Target sequence, demethylrebeccamycin-D-glucose O-methyltransferase from Eubacteriales (possibly one domain of it): MKYRKLVENAKKPNGFWGKMMIKAMNKGHSSLTSWGLEHMNIERTATVLDIGCGGGKTVDRLCSIVANGKVYGIDYSELSVKSSEKLNSKNILCNKAKILQASVSDMPFDDNTFDNITAVETYYFWPDKENDVKEVFRVLKKGGTVMLLFEMLRTDDDPFKWEKVENMLNIKSVTPQEIRAVLESAGFQNINTYTKEGTTWLCATAQKPKDDEN

Starting binder, a nanobody of 124 residues: QVKLEESGGGLVQAGGSLRLSCAASERADSIYLMAWFRQAPGAEREFVAVIFWRTGATYYADSVKGRFTISRDNAKVTVYLQMNNLKREDTAVYFCAVLLNNPYIVNEDPKLYWGQGTQVTVSS

Here is the predicted structure of the unmutated complex.
């Protein structure tokens, strides 16, 4: 399957091609998601949010991790929500998961709700990245952690590597420095970036400050 | 109070068909999902099928895939279960269930509301 068709369907998933894209996204993200989650400490009792949950594979995996917790997934796309609900039907009926159609720009959650937040391959599509990262900060508990996970790492020595995909989807790939800056501006601390030899992967983790004073 | 009214049960020969209906008293926009469960004599209640109200997503127990179809009528706030090619092992009381949508209260335990059940009996 051509990468271009796969990427175009990810942006506008509908009908036959949308179903194929959701399946391919789930497969292609499995090892990336496993690597990303190695950098998080998620307690079995955690309340976790997956932003841009797509076909729901990450939500399903998180449900296995938080044996005594709960997982929420959001996506802007109704087709993604539908596919995620189907994949996670058992988790939802057991009260382990809930899937909502929502924008990252205005999430239907109170301040300080989640222990951990994941966003796998979705940051590129956020409408207002600075504001949207602040919305992530808002719903994260004090001391809670966020992971932003990327397949398209951009580096200074290969700045045009993703140009075709960027032009096709009207998005920008990210550098470690760019994502650190956005996270710092939103008030996050303990910001880490990770790369993996032999891949184009980038993982960024960050923590919402605890309410500690001396 | 949430009220669920099941109908459409009865006696049918193996290989036959029945259609169950369940009307909810709630507004359509307050419903997250509706589902069918069943309980055979001496058994625990088991999942049959679910429909997610907003999206129309469906999911089925393996034992009924390809034979049963869940659907909804949004205007009547009614869920249906079309049961085809019925087998003796499908004999049970069938219960309708609803889960309401409350997206703003993350730590509240959501509650399934149950109908009274309708008997389905499949004879040889």
């Amino acid at each position: 399957m051509k990468y271009r068709k796969l990427v175009e369907n990810a942006k506008k998933p509908n009908g036959f091609w949308g179903k194929m894209m959701i399946k391919a996204m789930n497969k292609g993200h499995s090892s990336l998601t496993s690597w990303g989650l190695e950098h998080m400490n998620i307690e079995r009792t955690a309340t976790v949010l997956d932003i841009g949950c797509g076909g729901g594979k990450t939500v399903d995996r998180l449900c296995s991790i938080v044996a005594n917790g709960k997982v929420y997934g959001i996506d802007y796309s109704e087709l993604s929500v539908k596919s995620s609900e189907k994949l996670n039907s058992k988790n939802i009926l057991c009260n382990k998961a809930k899937i909502l159609q929502a924008s990252v720009s205005d999430m239907p959650f109170d301040d300080n709700t989640f222990d951990n937040i994941t966003a796998v391959e979705t940051y590129y599509f956020w409408p207002d990245k600075e504001n949207d990262v602040k919305e992530v900060f808002r719903v994260l508990k004090k001391g809670g952690t966020v992971m932003l996970l990327f397949e398209m790492l951009r580096t200074d020595d290969d700045p045009f590597k993703w140009e075709k995909v960027e032009n096709m989807l009207n998005i920008k790939s990210v550098t470690p420095q760019e994502i650190r800056a956005v996270l710092e501006s939103a008030g996050f601390q303990n910001i880490n970036t990770y790369t993996k030899e032999g891949t184009t992967w980038l993982c960024a983790t960050a923590q919402k400050p605890k309410d500690d004073e001396n | 109070q949430v009220k669920l009214e099941e109908s459409g049960g009865g006696l049918v020969q193996a290989g036959g068909s029945l259609r169950l209906s369940c009307a909810a008293s709630e507004r359509a926009d307050s419903i997250y999902l509706m589902a069918w469960f069943r309980q055979a004599p001496g058994a625990e209640r088991e999942f049959v099928a679910v429909i997610f109200w907003r999206t129309g997503a469906t999911y089925y127990a393996d034992s009924v895939k390809g034979r049963f179809t869940i659907s909804r009528d949004n205007a009547k706030v009614t869920v249906y279960l079309q049961m085809n090619n019925l087998k003796r092992e499908d004999t049970a009381v069938y219960f309708c269930a609803v889960l309401l949508n409350n997206p703003y209260i993350v730590n509240e335990d959501p509650k399934l509301y149950w109908g009274q059940g309708t008997q389905v009996t499949v004879s040889s």

Residues are numbered sequentially along each chain, not by an antibody scheme. The site on the target spans a helical stretch from Glu78 to Leu93, strand residues including Lys70, Tyr72 and Lys98 to Gln101, and a loop carrying Pro108, Phe109 and Asp110. The nanobody's CDR2 lies against the helical stretch, while CDR1 and CDR3 meet the strands and CDR3 reaches the loop. All structures and binding effects described here are computed, and none has been tested by experiment.

The first design makes the substitutions R54H/V106L. In CDR2, Arg54 hydrogen-bonds to the target's Gln101; in CDR3, Val106 rests on the target's Tyr72, Phe109 and Thr113. The design scores below the starting nanobody and is set aside. Leu106 keeps two of those partners, but His54 only grazes the target's Glu78, and CDR3 loses its packing on the target's Leu100 and Pro108. Histidine may be too short to reach Gln101, though either substitution could be responsible.

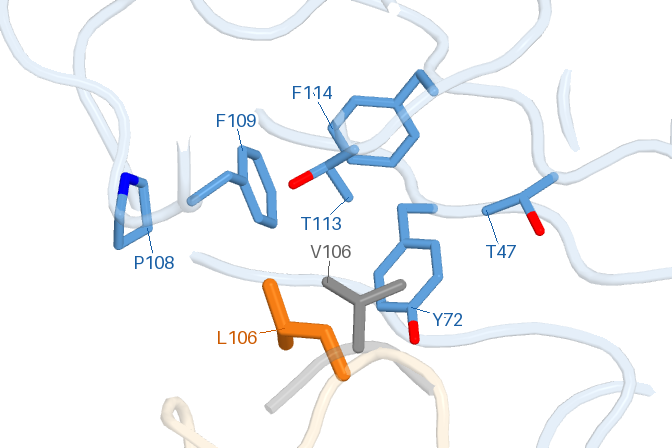
V106L near the target's Tyr72, Phe109 and Thr113, with the old side chain in gray, the new one in orange and target residues in blue. Here and below, any dashes link polar atoms that lie close in one sampled model; a bond that most other predictions lack is treated as absent in the text.

R54S/Y104F changes the same arginine and removes the hydroxyl from Tyr104, a CDR3 residue lying on the target's Pro108. Predicted affinity is far lower. The binder has no reliable modeled position, so there are no contacts to explain the loss.

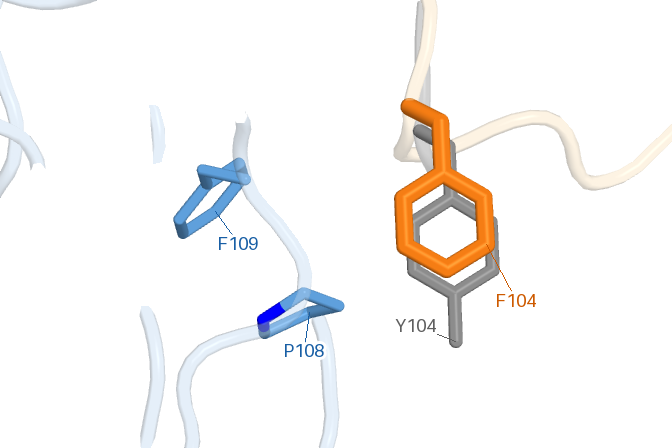
Y104F beside the target's Pro108 and Phe109.

In V50F/E108Q, the CDR2 residue Val50 gives way to an aromatic ring where it meets the target's Leu93, and CDR3 loses the charge of Glu108, which brushes the target's Lys70. This design scores far below the start, with its placement uncertain. Crowding at Leu93 is plausible but unproven.

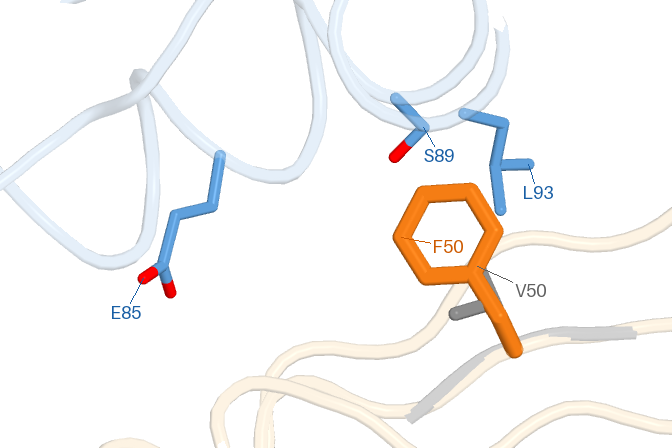
V50F, laid onto the earlier design's pose, with the target's Glu85, Ser89 and Leu93.

V50T/F52W makes position 50 more polar and enlarges Phe52, which lies across the target's Glu85, Ser89 and Ile92. Predicted affinity is again much lower, and no dependable binding mode emerges. This patch may need nonpolar side chains of closely matched size, although neither substitution is tested alone.

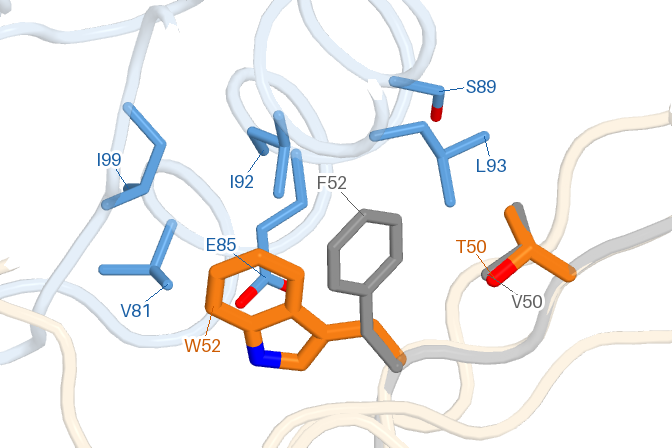
V50T/F52W, laid onto the earlier design's pose, near the target's Ser89, Ile92 and Leu93.

L99R replaces a CDR3 leucine that has no consistent contact with the target. The design scores far above the start and becomes the best design so far. Arg99 hydrogen-bonds to the backbone of the target's Ile92; elsewhere, the binder's Pro103 gains the target's Pro108, while its Leu33 leaves Leu93. Backbone carbonyls at the end of a helix often lack partners, and a long hydrogen-bond donor probably satisfies one here.

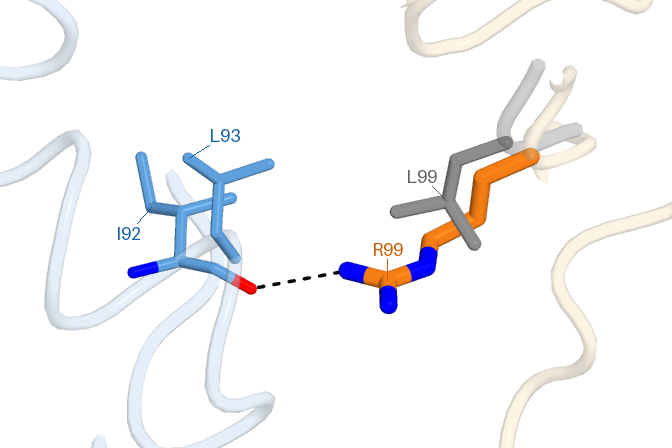
L99R with the target's Ile92 and Leu93.

With Arg99 in place, L112Y alters another CDR3 leucine that lacks a steady partner. Predicted affinity is essentially unchanged, and the substitution is not kept. Tyr112 does hydrogen-bond to the backbone of the target's Leu93, but that bond may only repay the cost of displacing water.

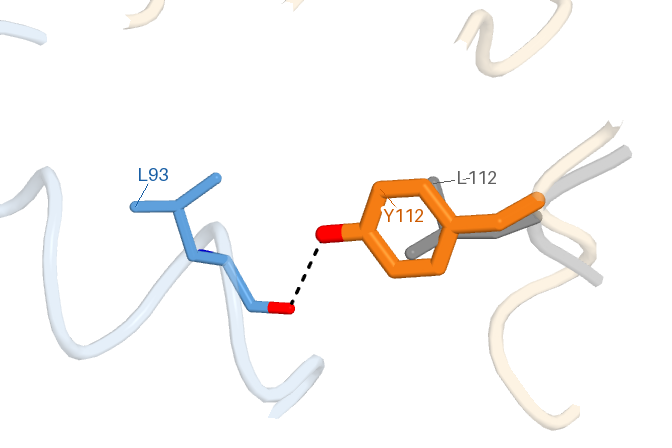
L112Y beside the target's Leu93.

Y104R/P110E puts two charges into CDR3, where Tyr104 sits on the target's Pro108 and Phe109, and Pro110 touches the target's Asn95. Predicted affinity is higher, and both substitutions are carried forward. Arg104 forms a salt bridge with the target's Asp110 and a hydrogen bond to the Phe109 backbone, while the binder's Glu110 pairs with the target's Lys70 and Lys98. Charge complementarity is the likely reason, though the credit cannot be divided.

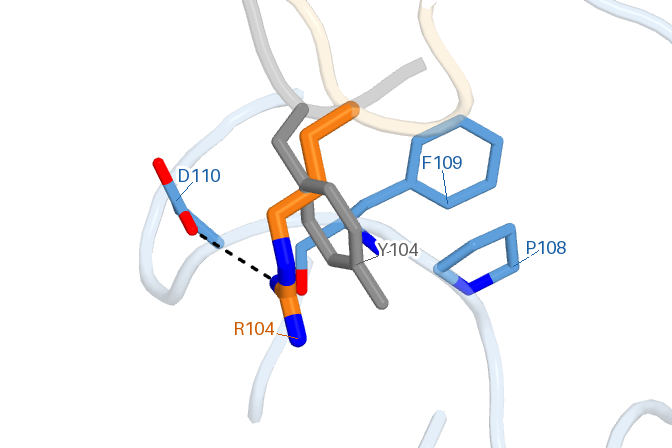
Y104R with the target's Pro108, Phe109 and Asp110.

T55N/P103L comes next. In CDR2, Thr55 nestles against the target's Val81 and Lys82 and hydrogen-bonds to Glu85; in CDR3, Pro103 contacts the target's Pro108. The result scores far below the best design so far. Asn55 keeps the bond to Glu85 but loses Val81, and Leu103 shifts to the target's Leu100. The Arg104 salt bridge also disappears, perhaps because proline was holding CDR3 in shape.

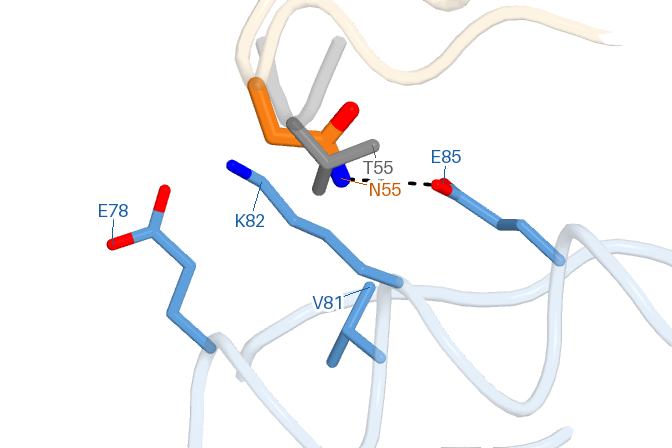
T55N among the target's Val81, Lys82 and Glu85.

Y32R/Y59I replaces two tyrosines. Tyr32 of CDR1 covers the target's Ile92 and Lys98 and hydrogen-bonds to the Ile99 backbone, while Tyr59 of CDR2 lies along the target's Ser89 and Lys90. The pair lowers predicted affinity. Ile59 still finds the helix, at Lys86 and Ser89, but Arg32 gives up both Ile92 and the backbone bond and brings a positive charge close to Lys98. That repulsion may contribute, as may the loss of the binder's salt bridge to Lys70.

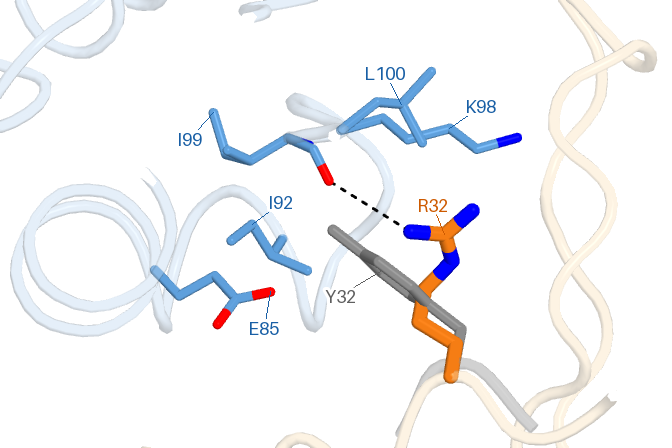
Y32R near the target's Ile92, Lys98 and Ile99.

R99N/E110L neutralizes two binder residues: Arg99, now bonded to the backbone of the target's Ile92 and Leu93, and Glu110, paired with the target's Lys70 and Lys98. This design scores below the best so far. Asn99 makes only glancing contact with Lys98, and Leu110 lies against both lysines and the target's Tyr72. Nonpolar packing apparently does not make up for the lost hydrogen bonds and salt bridges.

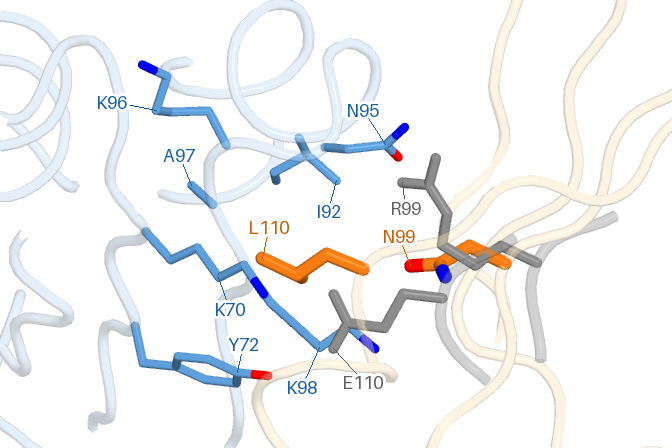
R99N/E110L with the target's Lys70, Tyr72, Ile92 and Lys98.

T55N is then tried alone, at the threonine that touches the target's Val81, Lys82 and Glu85. Predicted affinity is far lower, so this substitution could by itself account for the earlier T55N/P103L result. Asn55 still bonds to Glu85 and adds a backbone hydrogen bond with Lys82, yet it no longer touches Val81. Threonine's branched shape and methyl group seem to matter more than an extra polar contact.

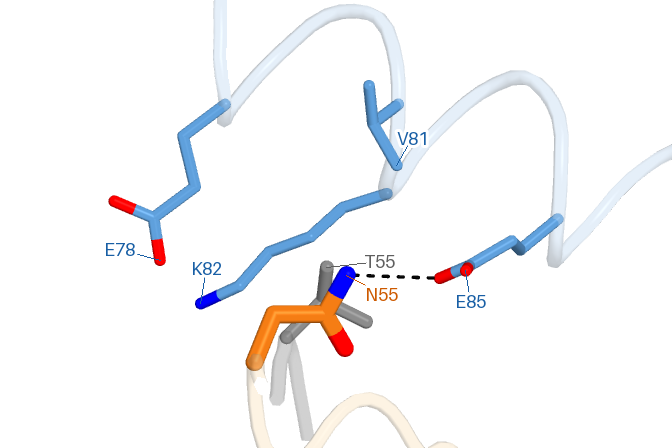
T55N with the target's Glu78, Val81, Lys82 and Glu85.

G56T/Y59S adds a side chain at Gly56, which skims the target's Lys82, and removes the Tyr59 ring from the target's Ser89 and Lys90. The design scores about level with the best so far and is not adopted. Thr56 remains peripheral, and Ser59 hydrogen-bonds to Ser89. The ring at position 59 thus appears replaceable, at least in this combination.

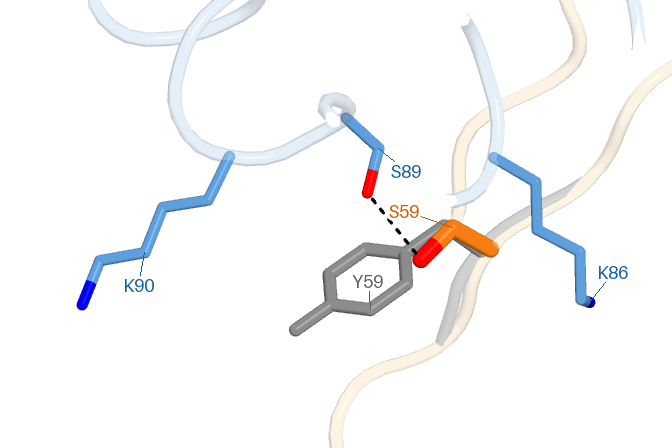
Y59S beside the target's Lys86, Ser89 and Lys90.

I105Q/L112Y changes two CDR3 residues: Ile105, in faint contact with the target's Tyr72, and Leu112, which has no regular partner. It scores above the best design so far and takes its place. Tyr112 again bonds to the backbone of the target's Leu93, Gln105 makes no lasting contact, and the binder's Pro103 and Arg104 settle onto the target's Phe109. Since L112Y was neutral in an earlier background, the gain may come from glutamine suiting an exposed position or from the combination; the contacts do not settle which.

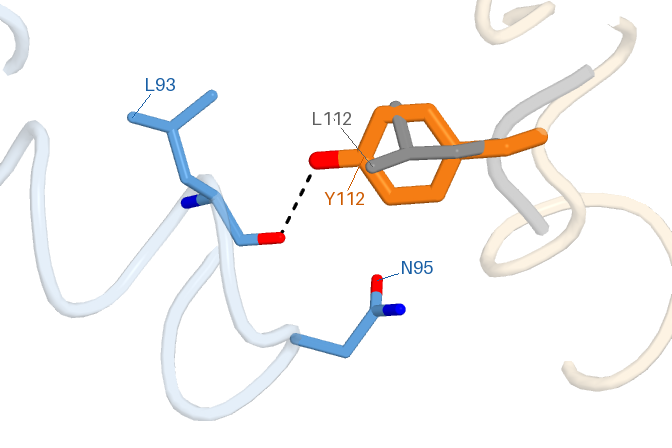
L112Y near the target's Leu93 and Asn95.

A57D/P103Q acts on Ala57 of CDR2, tucked against the target's Lys82 and Lys86, and on Pro103, now resting on the target's Leu100 and Phe109. Predicted affinity is much lower. Despite the nearby lysines, Asp57 ends up close to the target's Glu85, a like charge. Gln103 hardly engages the target, the binder's Thr55 loses Val81, and the Arg104 salt bridge breaks. Both repulsion and a loosened CDR3 could contribute.

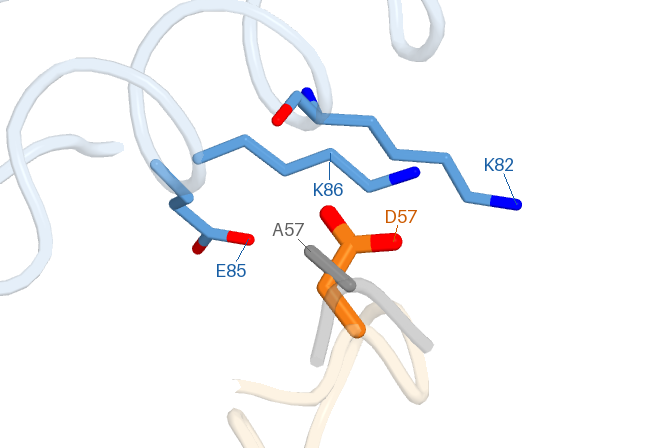
A57D among the target's Lys82, Glu85 and Lys86.

R54Y/A57T replaces the arginine bonded to the target's Gln101 and the alanine beside its Lys82 and Lys86. There is no appreciable change in predicted affinity, so the best design so far stands. Tyr54 lies on the target's Glu78 and Gln101, and Thr57 hydrogen-bonds to Glu85. Position 54 may mainly need enough length to reach Gln101, and a neutral hydroxyl at 57 seems to suit Glu85 better than a carboxylate.

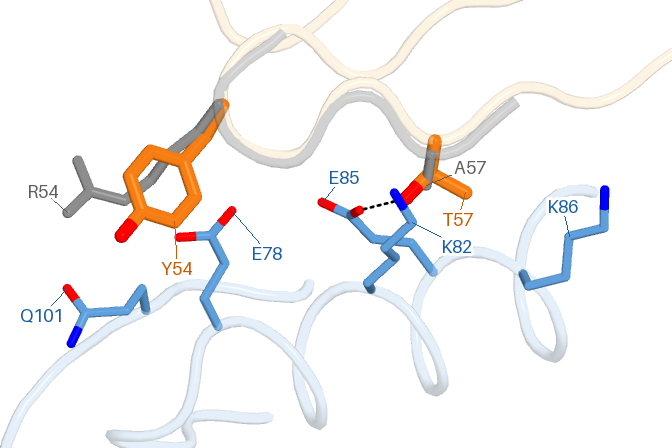
R54Y/A57T with the target's Glu78, Glu85, Lys86 and Gln101.

F52M/R104K alters Phe52, on the target's Glu85, Ser89 and Ile92, and Arg104, which packs along the target's Pro108 to Asp110 and forms a salt bridge with Asp110, though it lies near the target's Arg138. The design scores below the best so far. Met52 loses Ser89, and Lys104 keeps the salt bridge but none of the packing. The flat phenyl and guanidinium groups probably cover these surfaces better than slender, flexible chains do.

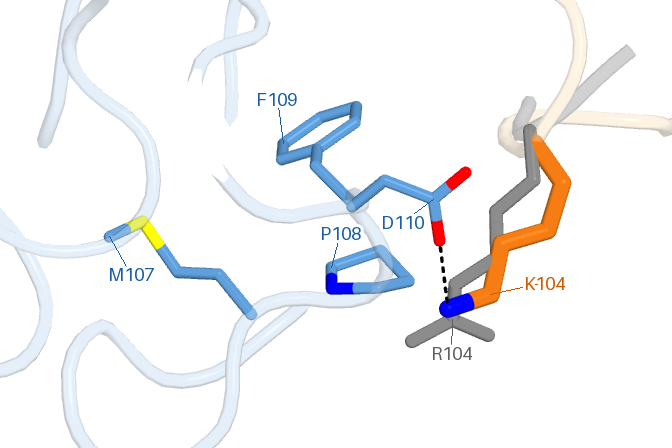
R104K with the target's Pro108, Phe109 and Asp110.

The best design overall carries L99R/Y104R/I105Q/P110E/L112Y, all in CDR3. Its predicted affinity is far higher than that of the start, and its interface is modeled with confidence.

Final sequence: QVKLEESGGGLVQAGGSLRLSCAASERADSIYLMAWFRQAPGAEREFVAVIFWRTGATYYADSVKGRFTISRDNAKVTVYLQMNNLKREDTAVYFCAVRLNNPRQVNEDEKYYWGQGTQVTVSS

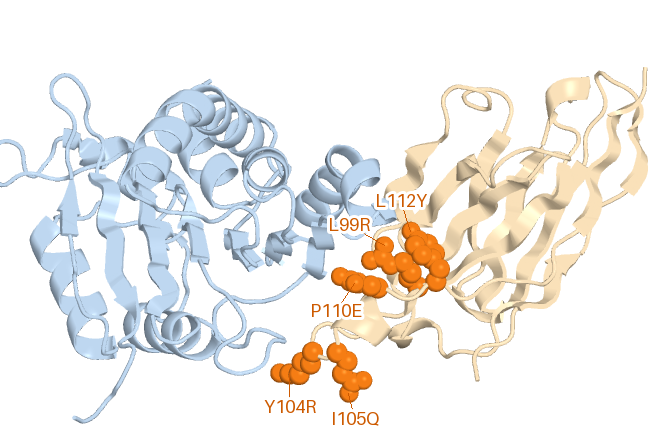
The final complex, with the target in pale blue, the binder in pale orange and the side chains that differ from the start as orange spheres.

Against this target, the predictions favor a close fit along the helix, with the binder's Phe47 and Val50 on Leu93, Phe52 on Ser89 and Ile92, and Tyr32 bridging Ile92 and Lys98. They favor threonine at binder position 55, where it meets both Val81 and Glu85, and a side chain at 54 long enough to reach Gln101. In CDR3, the clearest gain is arginine at 99, donating a hydrogen bond to the target's backbone at the helix end. The preferred design also has proline at 103, arginine at 104 facing the target's Asp110, and acidic residues at 109 and 110 facing the target's Lys98 and Lys70. Glutamine at 105 and tyrosine at 112 are supported only as a pair, while positions 56 and 59 appear more tolerant.

The predictions disfavor asparagine at binder position 55. On the weaker evidence of paired substitutions, they also argue against reshaping positions 50 and 52, shortening 54, replacing Pro103, and placing a positive charge beside the target's Lys98 or a negative one beside its Glu85.